# Tracing changes in a minibinder against prefoldin subunit beta

The starting design was an 80-residue minibinder set against a largely helical surface of its target, prefoldin subunit beta from Halobacteria. Every structure and binding outcome described here was computed, not measured.

Target sequence: MQGNLPPEAQEKIEQLQDLQETAQEVAVQKQEAESNLTEAKNALDELENIDEGTTMYRNVGELLVETDYEQAEEDLDEKVDSLEIRLETLEKQEERVQDQFESLQEELEDMLGGMGGGPAGPGGPGAGGA

Starting design: SSSSRRRRERIRRFQAAMRAAIEGLRRLIEKAQNDDDEDDYEDEEDDDSSSSIISLIMLLLRLLRFLFRDYLDVVRSDSQ

Modelled complex:
Amino acid sequence: MQGNLPPEAQEKIEQLQDLQETAQEVAVQKQEAESNLTEAKNALDELENIDEGTTMYRNVGELLVETDYEQAEEDLDEKVDSLEIRLETLEKQEERVQDQFESLQEELEDMLGGMGGGPAGPGGPGAGGA
Amino acid sequence: SSSSRRRRERIRRFQAAMRAAIEGLRRLIEKAQNDDDEDDYEDEEDDDSSSSIISLIMLLLRLLRFLFRDYLDVVRSDSQ
């Protein structure tokens, strides 16, 4: 080979960069959802220690609005369910991004390995004495 | 919690390292594609620089592969 690189190599590097940025975004969203889920579950656990007749409050922006035990429990249960669904979605998206990233890395290694001769790793028997 | 904070910091470290490796690859590939006028030194230093660029690209790709595998281990160890 003459050693010049095809334009496809640059395109694949740009795709890797885009996937890395997406992985970064998904990781942030996942961390936020995990934190919110932990808080909701902790609140549910604390609710078990509170008398059912206790006056409860919830935040509406900066306001505390009166609610009751049963409504608070229902709201927290729904929040937990919603956050668990969101986390499942984010984990699936994260897996897809990770698989695409790995696939692009393999494509780049195959593309560049053909140009530079076989790598020196302990590969297959015919791979240039590795 | 401190465990969650350490995990986020490790993820950030790996993402930063992968970003740097990808940018380095981008620049090396671009240099290898454009080795015309900027190669005036090659007449005095032999052909080693072209072979060195391709070897460096392959080394950086292998580093990126290890970084990605370590990143996956961190990301997945808490979810399981």
């Amino acid at each position: 080979m003459q050693g010049n690189l095809p334009p496809e190599a640059q395109e694949k590097i740009e795709q890797l960069q885009d996937l890395q940025e997406t992985a970064q975004e998904v990781a942030v969203q996942k961390q936020e959802a995990e934190s919110n889920l932990t808080e909701a579950k902790n609140a549910l656990d604390e609710l078990e220690n509170i008398d059912e007749g206790t006056t409860m409050y919830r935040n509406v922006g900066e306001l505390l609005v009166e609610t009751d035990y049963e409504q608070a429990e229902e709201d927290l249960d729904e929040k937990v369910d919603s956050l668990e669904i969101r986390l499942e979605t984010l984990e699936k998206q994260e897996e897809r991004v990770q698989d695409q990233f790995e696939s692009l890395q393999e494509e780049l290694e195959d593309m560049l390995g053909g140009m530079g001769g076989g790598p020196a790793g302990p590969g297959g028997p015919g791979a240039g004495g590795a | 919690s401190s465990s969650s904070r350490r995990r986020r910091e490790r993820i950030r470290r790996f993402q930063a390292a992968m970003r740097a490796a990808i940018e380095g690859l981008r620049r090396l590939i671009e240099k290898a594609q454009n080795d015309d006028d900027e190669d005036d030194y090659e007449d005095e230093e032999d052909d080693d620089s072209s072979s060195s660029i391709i070897s460096l690209i392959m080394l950086l790709l292998r580093l990126l592969r290890f970084l990605f595998r370590d990143y996956l281990d961190v990301v997945r160890s808490d979810s399981q």

Along binder helix 1, I22, L25, I29 and A32 covered a nonpolar stretch that included target L5, I13 and L16, while binder R19 and R26 hydrogen-bonded to target Q24 and Q17. On helix 3, binder M58, L61, L64 and F68 lay along a strip containing target F101, L108 and L112, and binder R65 paired with target E109.

Each mutant was made from the baseline, meaning the best design up to that point. All changes were in the binder.

## I54→S

The change I54→S was computed to be strongly unfavorable. On helix 3, the isoleucine had only grazed target G3 and G116, yet the mutant could not be placed reliably on the target. Such light contacts do not explain so large an effect, although serine may have weakened the binder's own helix or packing.

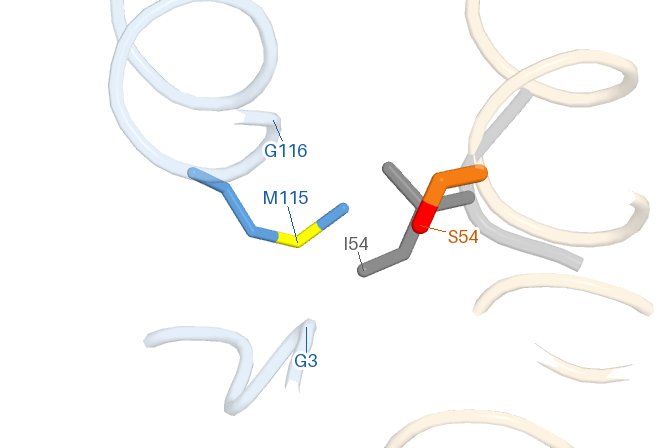
I54→S near target G3, M115 and G116, with the old side chain in gray, the new one in orange and target residues in blue. Each close-up shows one of several predicted models, with close polar atoms joined by dashes; the text goes by what most predictions agree on, which may be fewer bonds.

## L64→V

L64→V was computed to be unfavorable. This helix 3 leucine had rested against target F101 and Q105, with a backbone hydrogen bond to the latter, and the mutant's binding position was uncertain. Valine is shorter and branches next to the backbone, so it may have both reached less far and suited the helix less well.

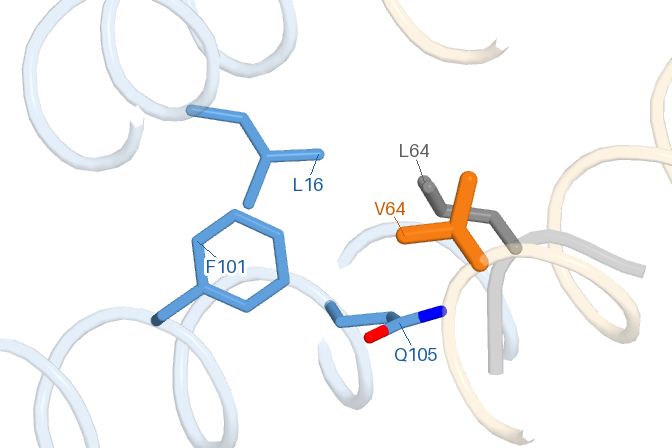
L64→V beside target L16, F101 and Q105.

## R65→Y

For R65→Y, the computed effect was strongly unfavorable. The arginine had reached from helix 3 to form a salt bridge with target E109, and no dependable complex emerged with tyrosine. A neutral ring cannot supply that charge pairing, which plausibly contributed to the loss.

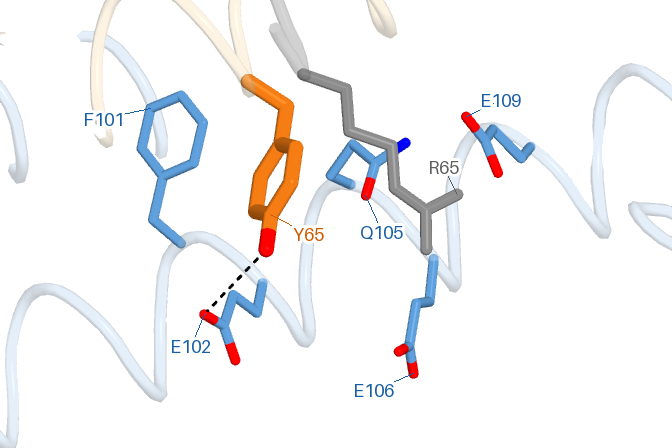
R65→Y with target Q105, E106 and E109 among its neighbors.

## L61→F

The mutant L61→F was computed to be highly unfavorable. Leucine, on helix 3, had nestled among target L108, E109 and L112, whereas the mutant had no well-defined placement. Both side chains are hydrophobic, so the difficulty was probably the shape of the larger, rigid ring.

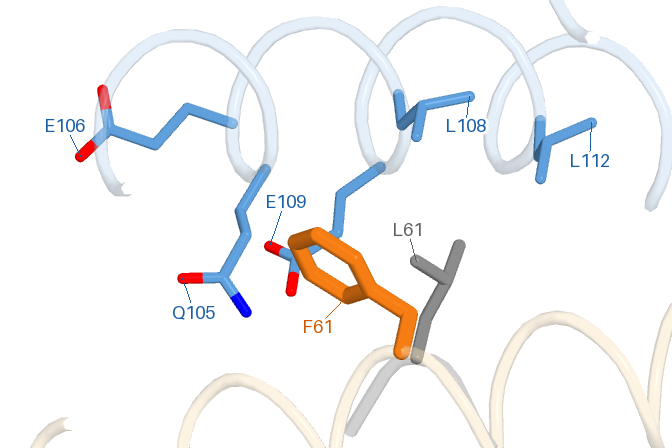
L61→F, overlaid on the baseline's pose, near target L108, E109 and L112.

## R26→Y, R65→H and Y71→R

Together, R26→Y, R65→H and Y71→R were computed to be strongly unfavorable. On helix 1, binder R26 had touched target I13 and hydrogen-bonded to Q17. On helix 3, R65 had paired with target E109, and binder Y71 had brushed target A23, E94 and Q98. No trustworthy arrangement replaced these contacts. Histidine is mostly neutral, so a lost salt bridge is again a candidate, but the changes cannot be separated.

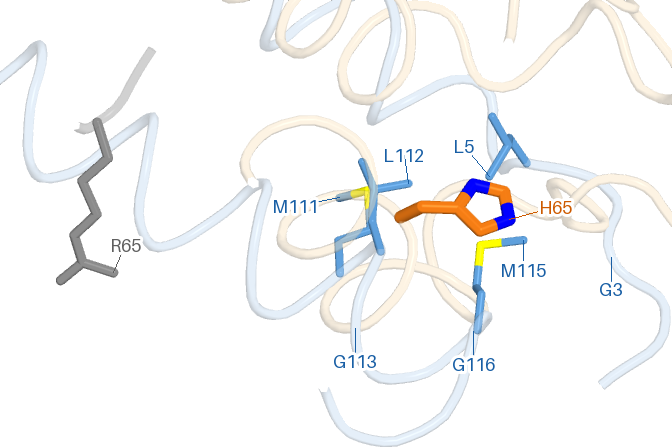
R65→H, overlaid on the baseline's pose, with target residues including L5, L112 and M115.

## Q15→A

Q15→A was computed to be favorable, and this mutant replaced the starting design as the baseline. The helix 1 alanine kept the contact with target Q24 and the backbone hydrogen bond to target Q20. Elsewhere, binder S4 gained hydrogen bonding to target Q31 and binder M18 met target Q20, while some contacts lapsed, including that of binder I22 with target F101. A small, helix-favoring residue may have let this segment settle more comfortably.

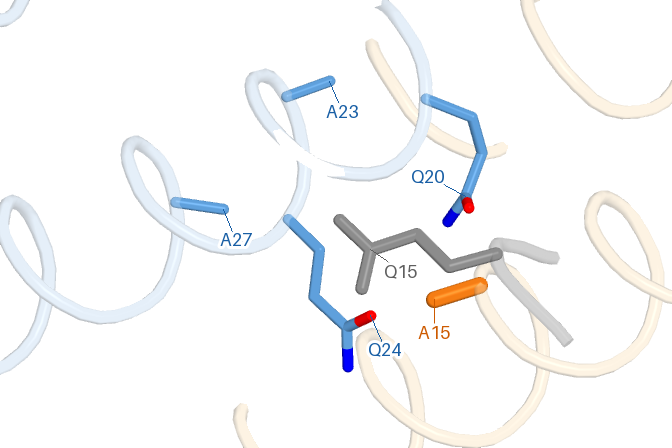
Q15→A facing target Q20, A23, Q24 and A27.

## V75→S

The computed effect of V75→S was about neutral, and valine was retained. On helix 3, it had leaned against target A27 and K30. Serine instead made a backbone hydrogen bond to target K30 and a hydrogen bond to target E94, while binder Y71 gained contact with target A27. The new interactions seem to have roughly offset the lost packing.

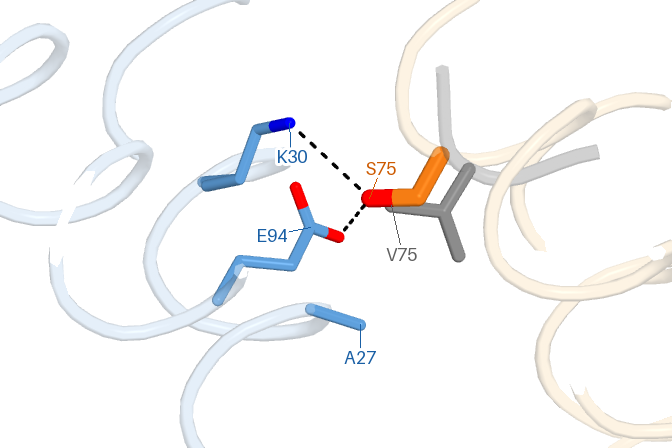
V75→S near target A27, K30 and E94.

## I22→V

I22→V was computed to be very unfavorable. The helix 1 isoleucine had fitted against target L16, Q17 and Q20, but with valine the binder's placement became unreliable. Valine keeps the branching and is just one carbon smaller, which suggests that the extra reach mattered.

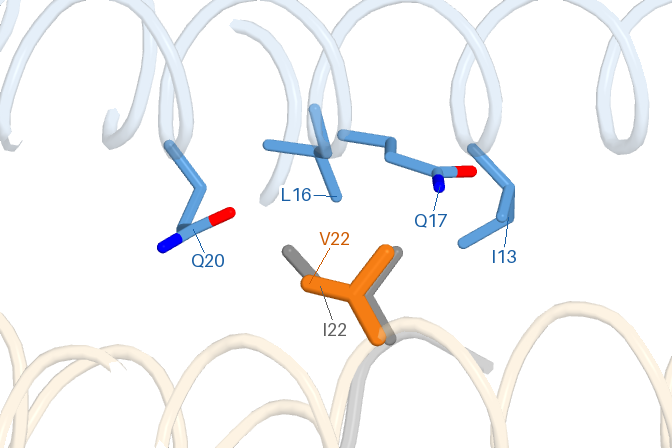
I22→V among target I13, L16, Q17 and Q20.

## M58→I

M58→I was computed to be favorable and was carried forward. On helix 3, methionine had touched target E109 and L112, whereas isoleucine kept only L112. Binder R7 gained contact with target Q31, and binder L61 lost its contact with target E109. These exchanges do not clearly explain the gain, though a less flexible hydrophobic side chain may have been easier to hold against the target leucine.

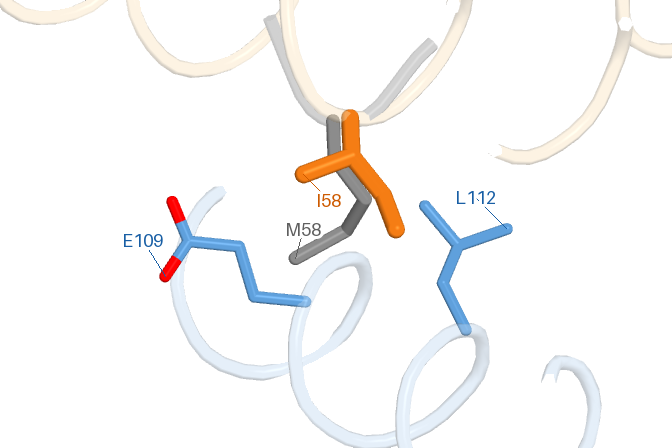
M58→I beside target E109 and L112.

## R7→K, R26→K and S50→I

The combination of R7→K, R26→K and S50→I was computed to be favorable and became the baseline. On helix 1, K7 kept the salt bridge to target E34 but left Q31, while binder K26 stayed against target I13 and hydrogen-bonded to Q17, a bond the arginine had by then lost. On helix 3, I50 skimmed target N4, where serine had made no lasting contact.

Binder A32 regained contact with target L5, while binder S4 and A15 lost their hydrogen bonds to the target. Both lysines preserved positive charge, but no single change can be credited.

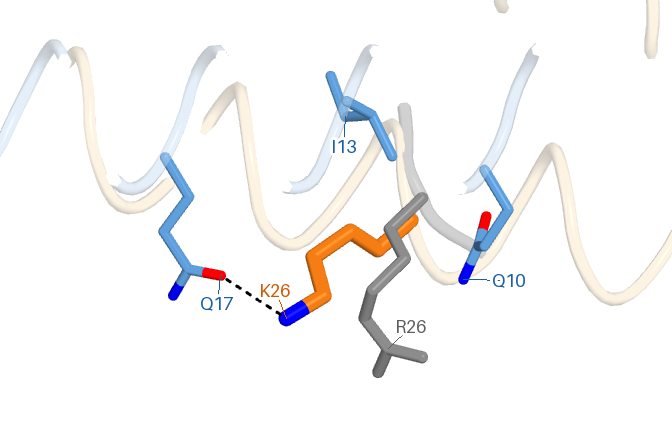
R26→K near target Q10, I13 and Q17.

## M18→A

For M18→A, the computed outcome was strongly unfavorable. From helix 1, methionine had spanned target Q20 and F101, residues far apart in sequence, and the mutant found no convincing position. Alanine was presumably too short to fill that space or cover the aromatic ring.

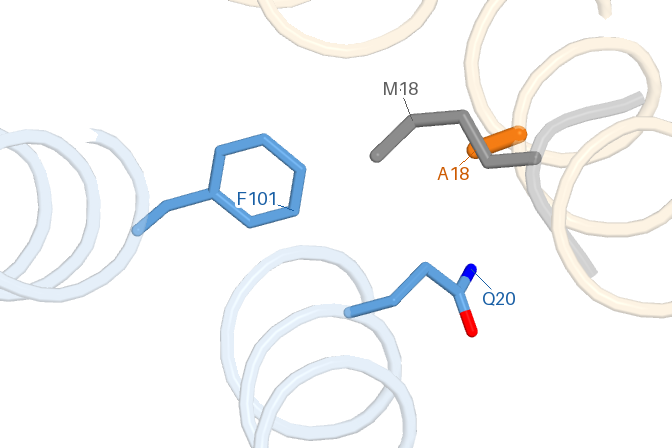
M18→A with target Q20 and F101.

## S79→N

S79→N was computed to make little difference, so the baseline stood. Neither residue made a persistent target contact from this loop at the binder's end, consistent with an exposed site that accepted either polar side chain.

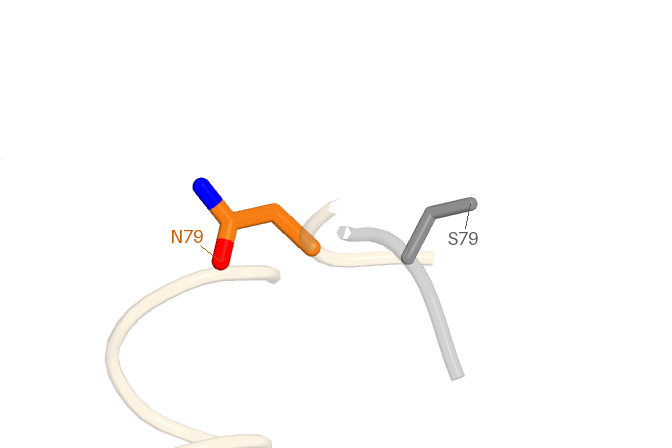
S79→N, with no target residue near enough to be drawn.

## A15→L, A32→S and L64→R

The mutant carrying A15→L, A32→S and L64→R was computed to be highly unfavorable. Binder A15 and A32 on helix 1 had touched target Q24 and L5, respectively, and L64 on helix 3 had covered target F101. The new complex was too uncertain to interpret. Crowding at 15, polarity at 32 and a buried charge at 64 are all possible causes.

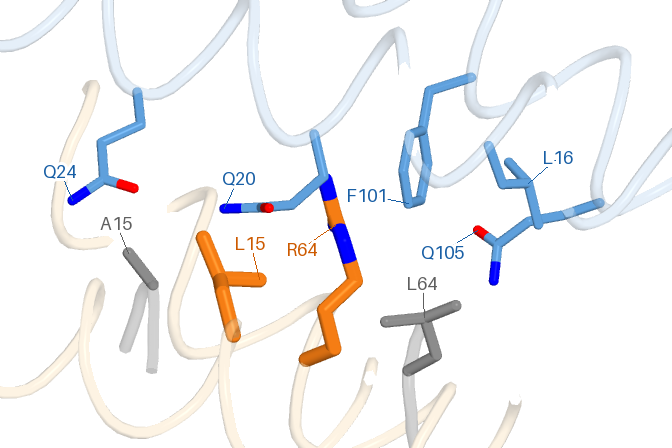
L64→R and A15→L, overlaid on the baseline's pose, near target Q20, Q24, F101 and Q105.

## I22→V, D36→V and L64→F

Made together, I22→V, D36→V and L64→F were computed to be strongly unfavorable. Binder I22 had lain against target I13, Q17 and Q20, and binder L64 against target F101, while D36, in a binder loop, had no regular partner. The mutant could not be positioned with confidence. I22→V had been damaging alone and might have sufficed here, leaving the other changes unresolved.

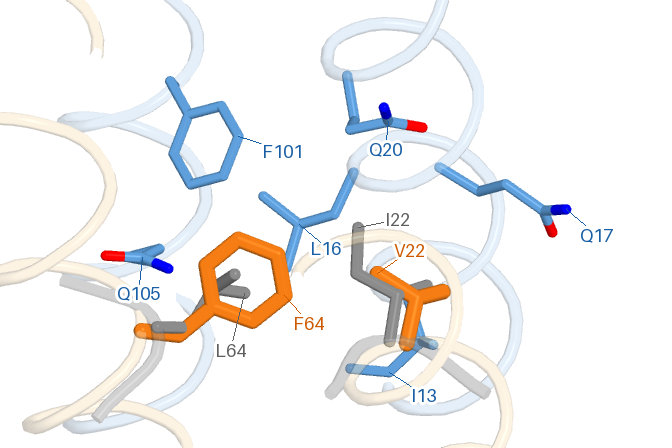
I22→V and L64→F near target I13, Q17, Q20 and F101.

## Y71→F

Y71→F was computed to be favorable and joined the baseline. The helix 3 tyrosine had touched target A23 and hydrogen-bonded to the backbone of target A23 and Q24. Phenylalanine gave up that bonding and lay against target A23 and A27. Burying a hydroxyl costs its interactions with water, so a plain ring may have suited this alanine patch better.

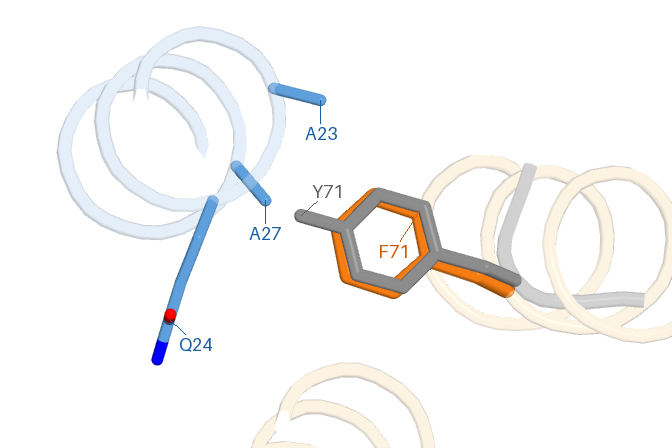
Y71→F beside target A23, Q24 and A27.

## L72→K

The computed result of L72→K was unfavorable, and leucine stayed. On helix 3, it had contacted target E94 and Q98. Lysine kept Q98 and formed a salt bridge with target E102, and binder I11 and I22 gained packing. However, binder R76 lost its salt bridge to target E94 and hydrogen bond to Q98, and binder V75 left target K30. The new charge pair apparently did not repay the disruption nearby.

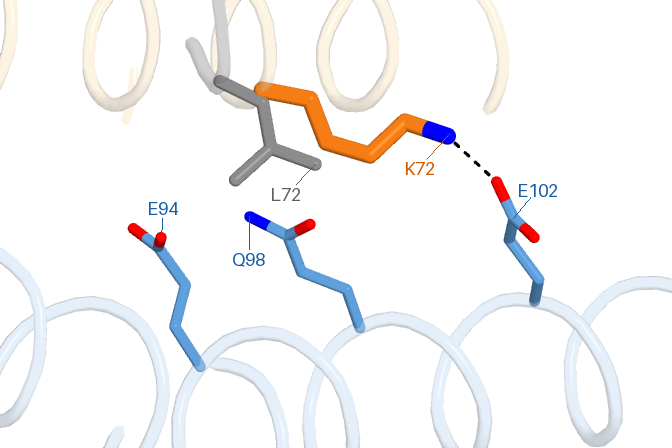
L72→K near target E94, Q98 and E102.

## The final design

The best design was the baseline reached with Y71→F, which also carried Q15→A, M58→I, R7→K, R26→K and S50→I. It was computed to be far more favorable than the start, with a confidently predicted interface.

Final sequence: SSSSRRKRERIRRFAAAMRAAIEGLKRLIEKAQNDDDEDDYEDEEDDDSISSIISLIILLLRLLRFLFRDFLDVVRSDSQ

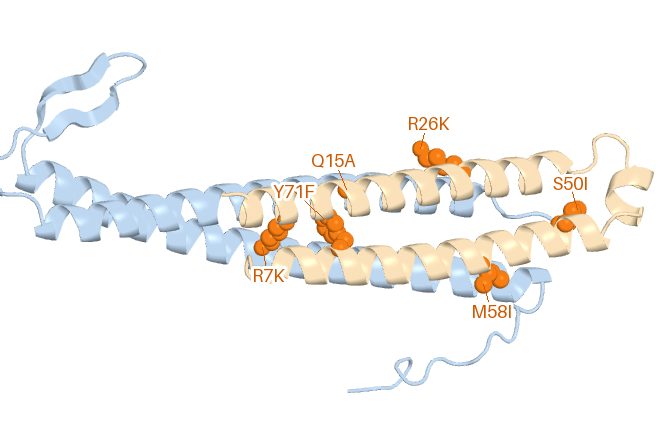
The final complex, with the target in pale blue, the binder in pale orange and side chains that differ from the start as orange spheres.

## What this target wants from a binder

The predictions favored closely fitted hydrophobic side chains on binder helices 1 and 3. Binder M18 and L64 met target F101, binder I22 sat by target I13, Q17 and Q20, and binder I54, I58 and L61 covered the stretch holding target L108, L112 and M115. Small alanine was preferred to glutamine at binder position 15, and phenylalanine to tyrosine at 71. Binder L25, I29 and F68 also lined the interface but were never varied.

Around this core, the favored design placed positive binder residues opposite target glutamates: K26 with E14, R65 with E109 and R76 with E94. Of these, only R65 was changed alone, and the result argued for keeping it. Binder position 75 tolerated serine, and 79 tolerated asparagine.

The predictions argued against shortening binder M18, I22 or L64, enlarging L61 to a ring, or replacing I54 with a small polar residue. They also favored leucine over lysine at 72, a reminder to judge any new salt bridge alongside the contacts it displaces.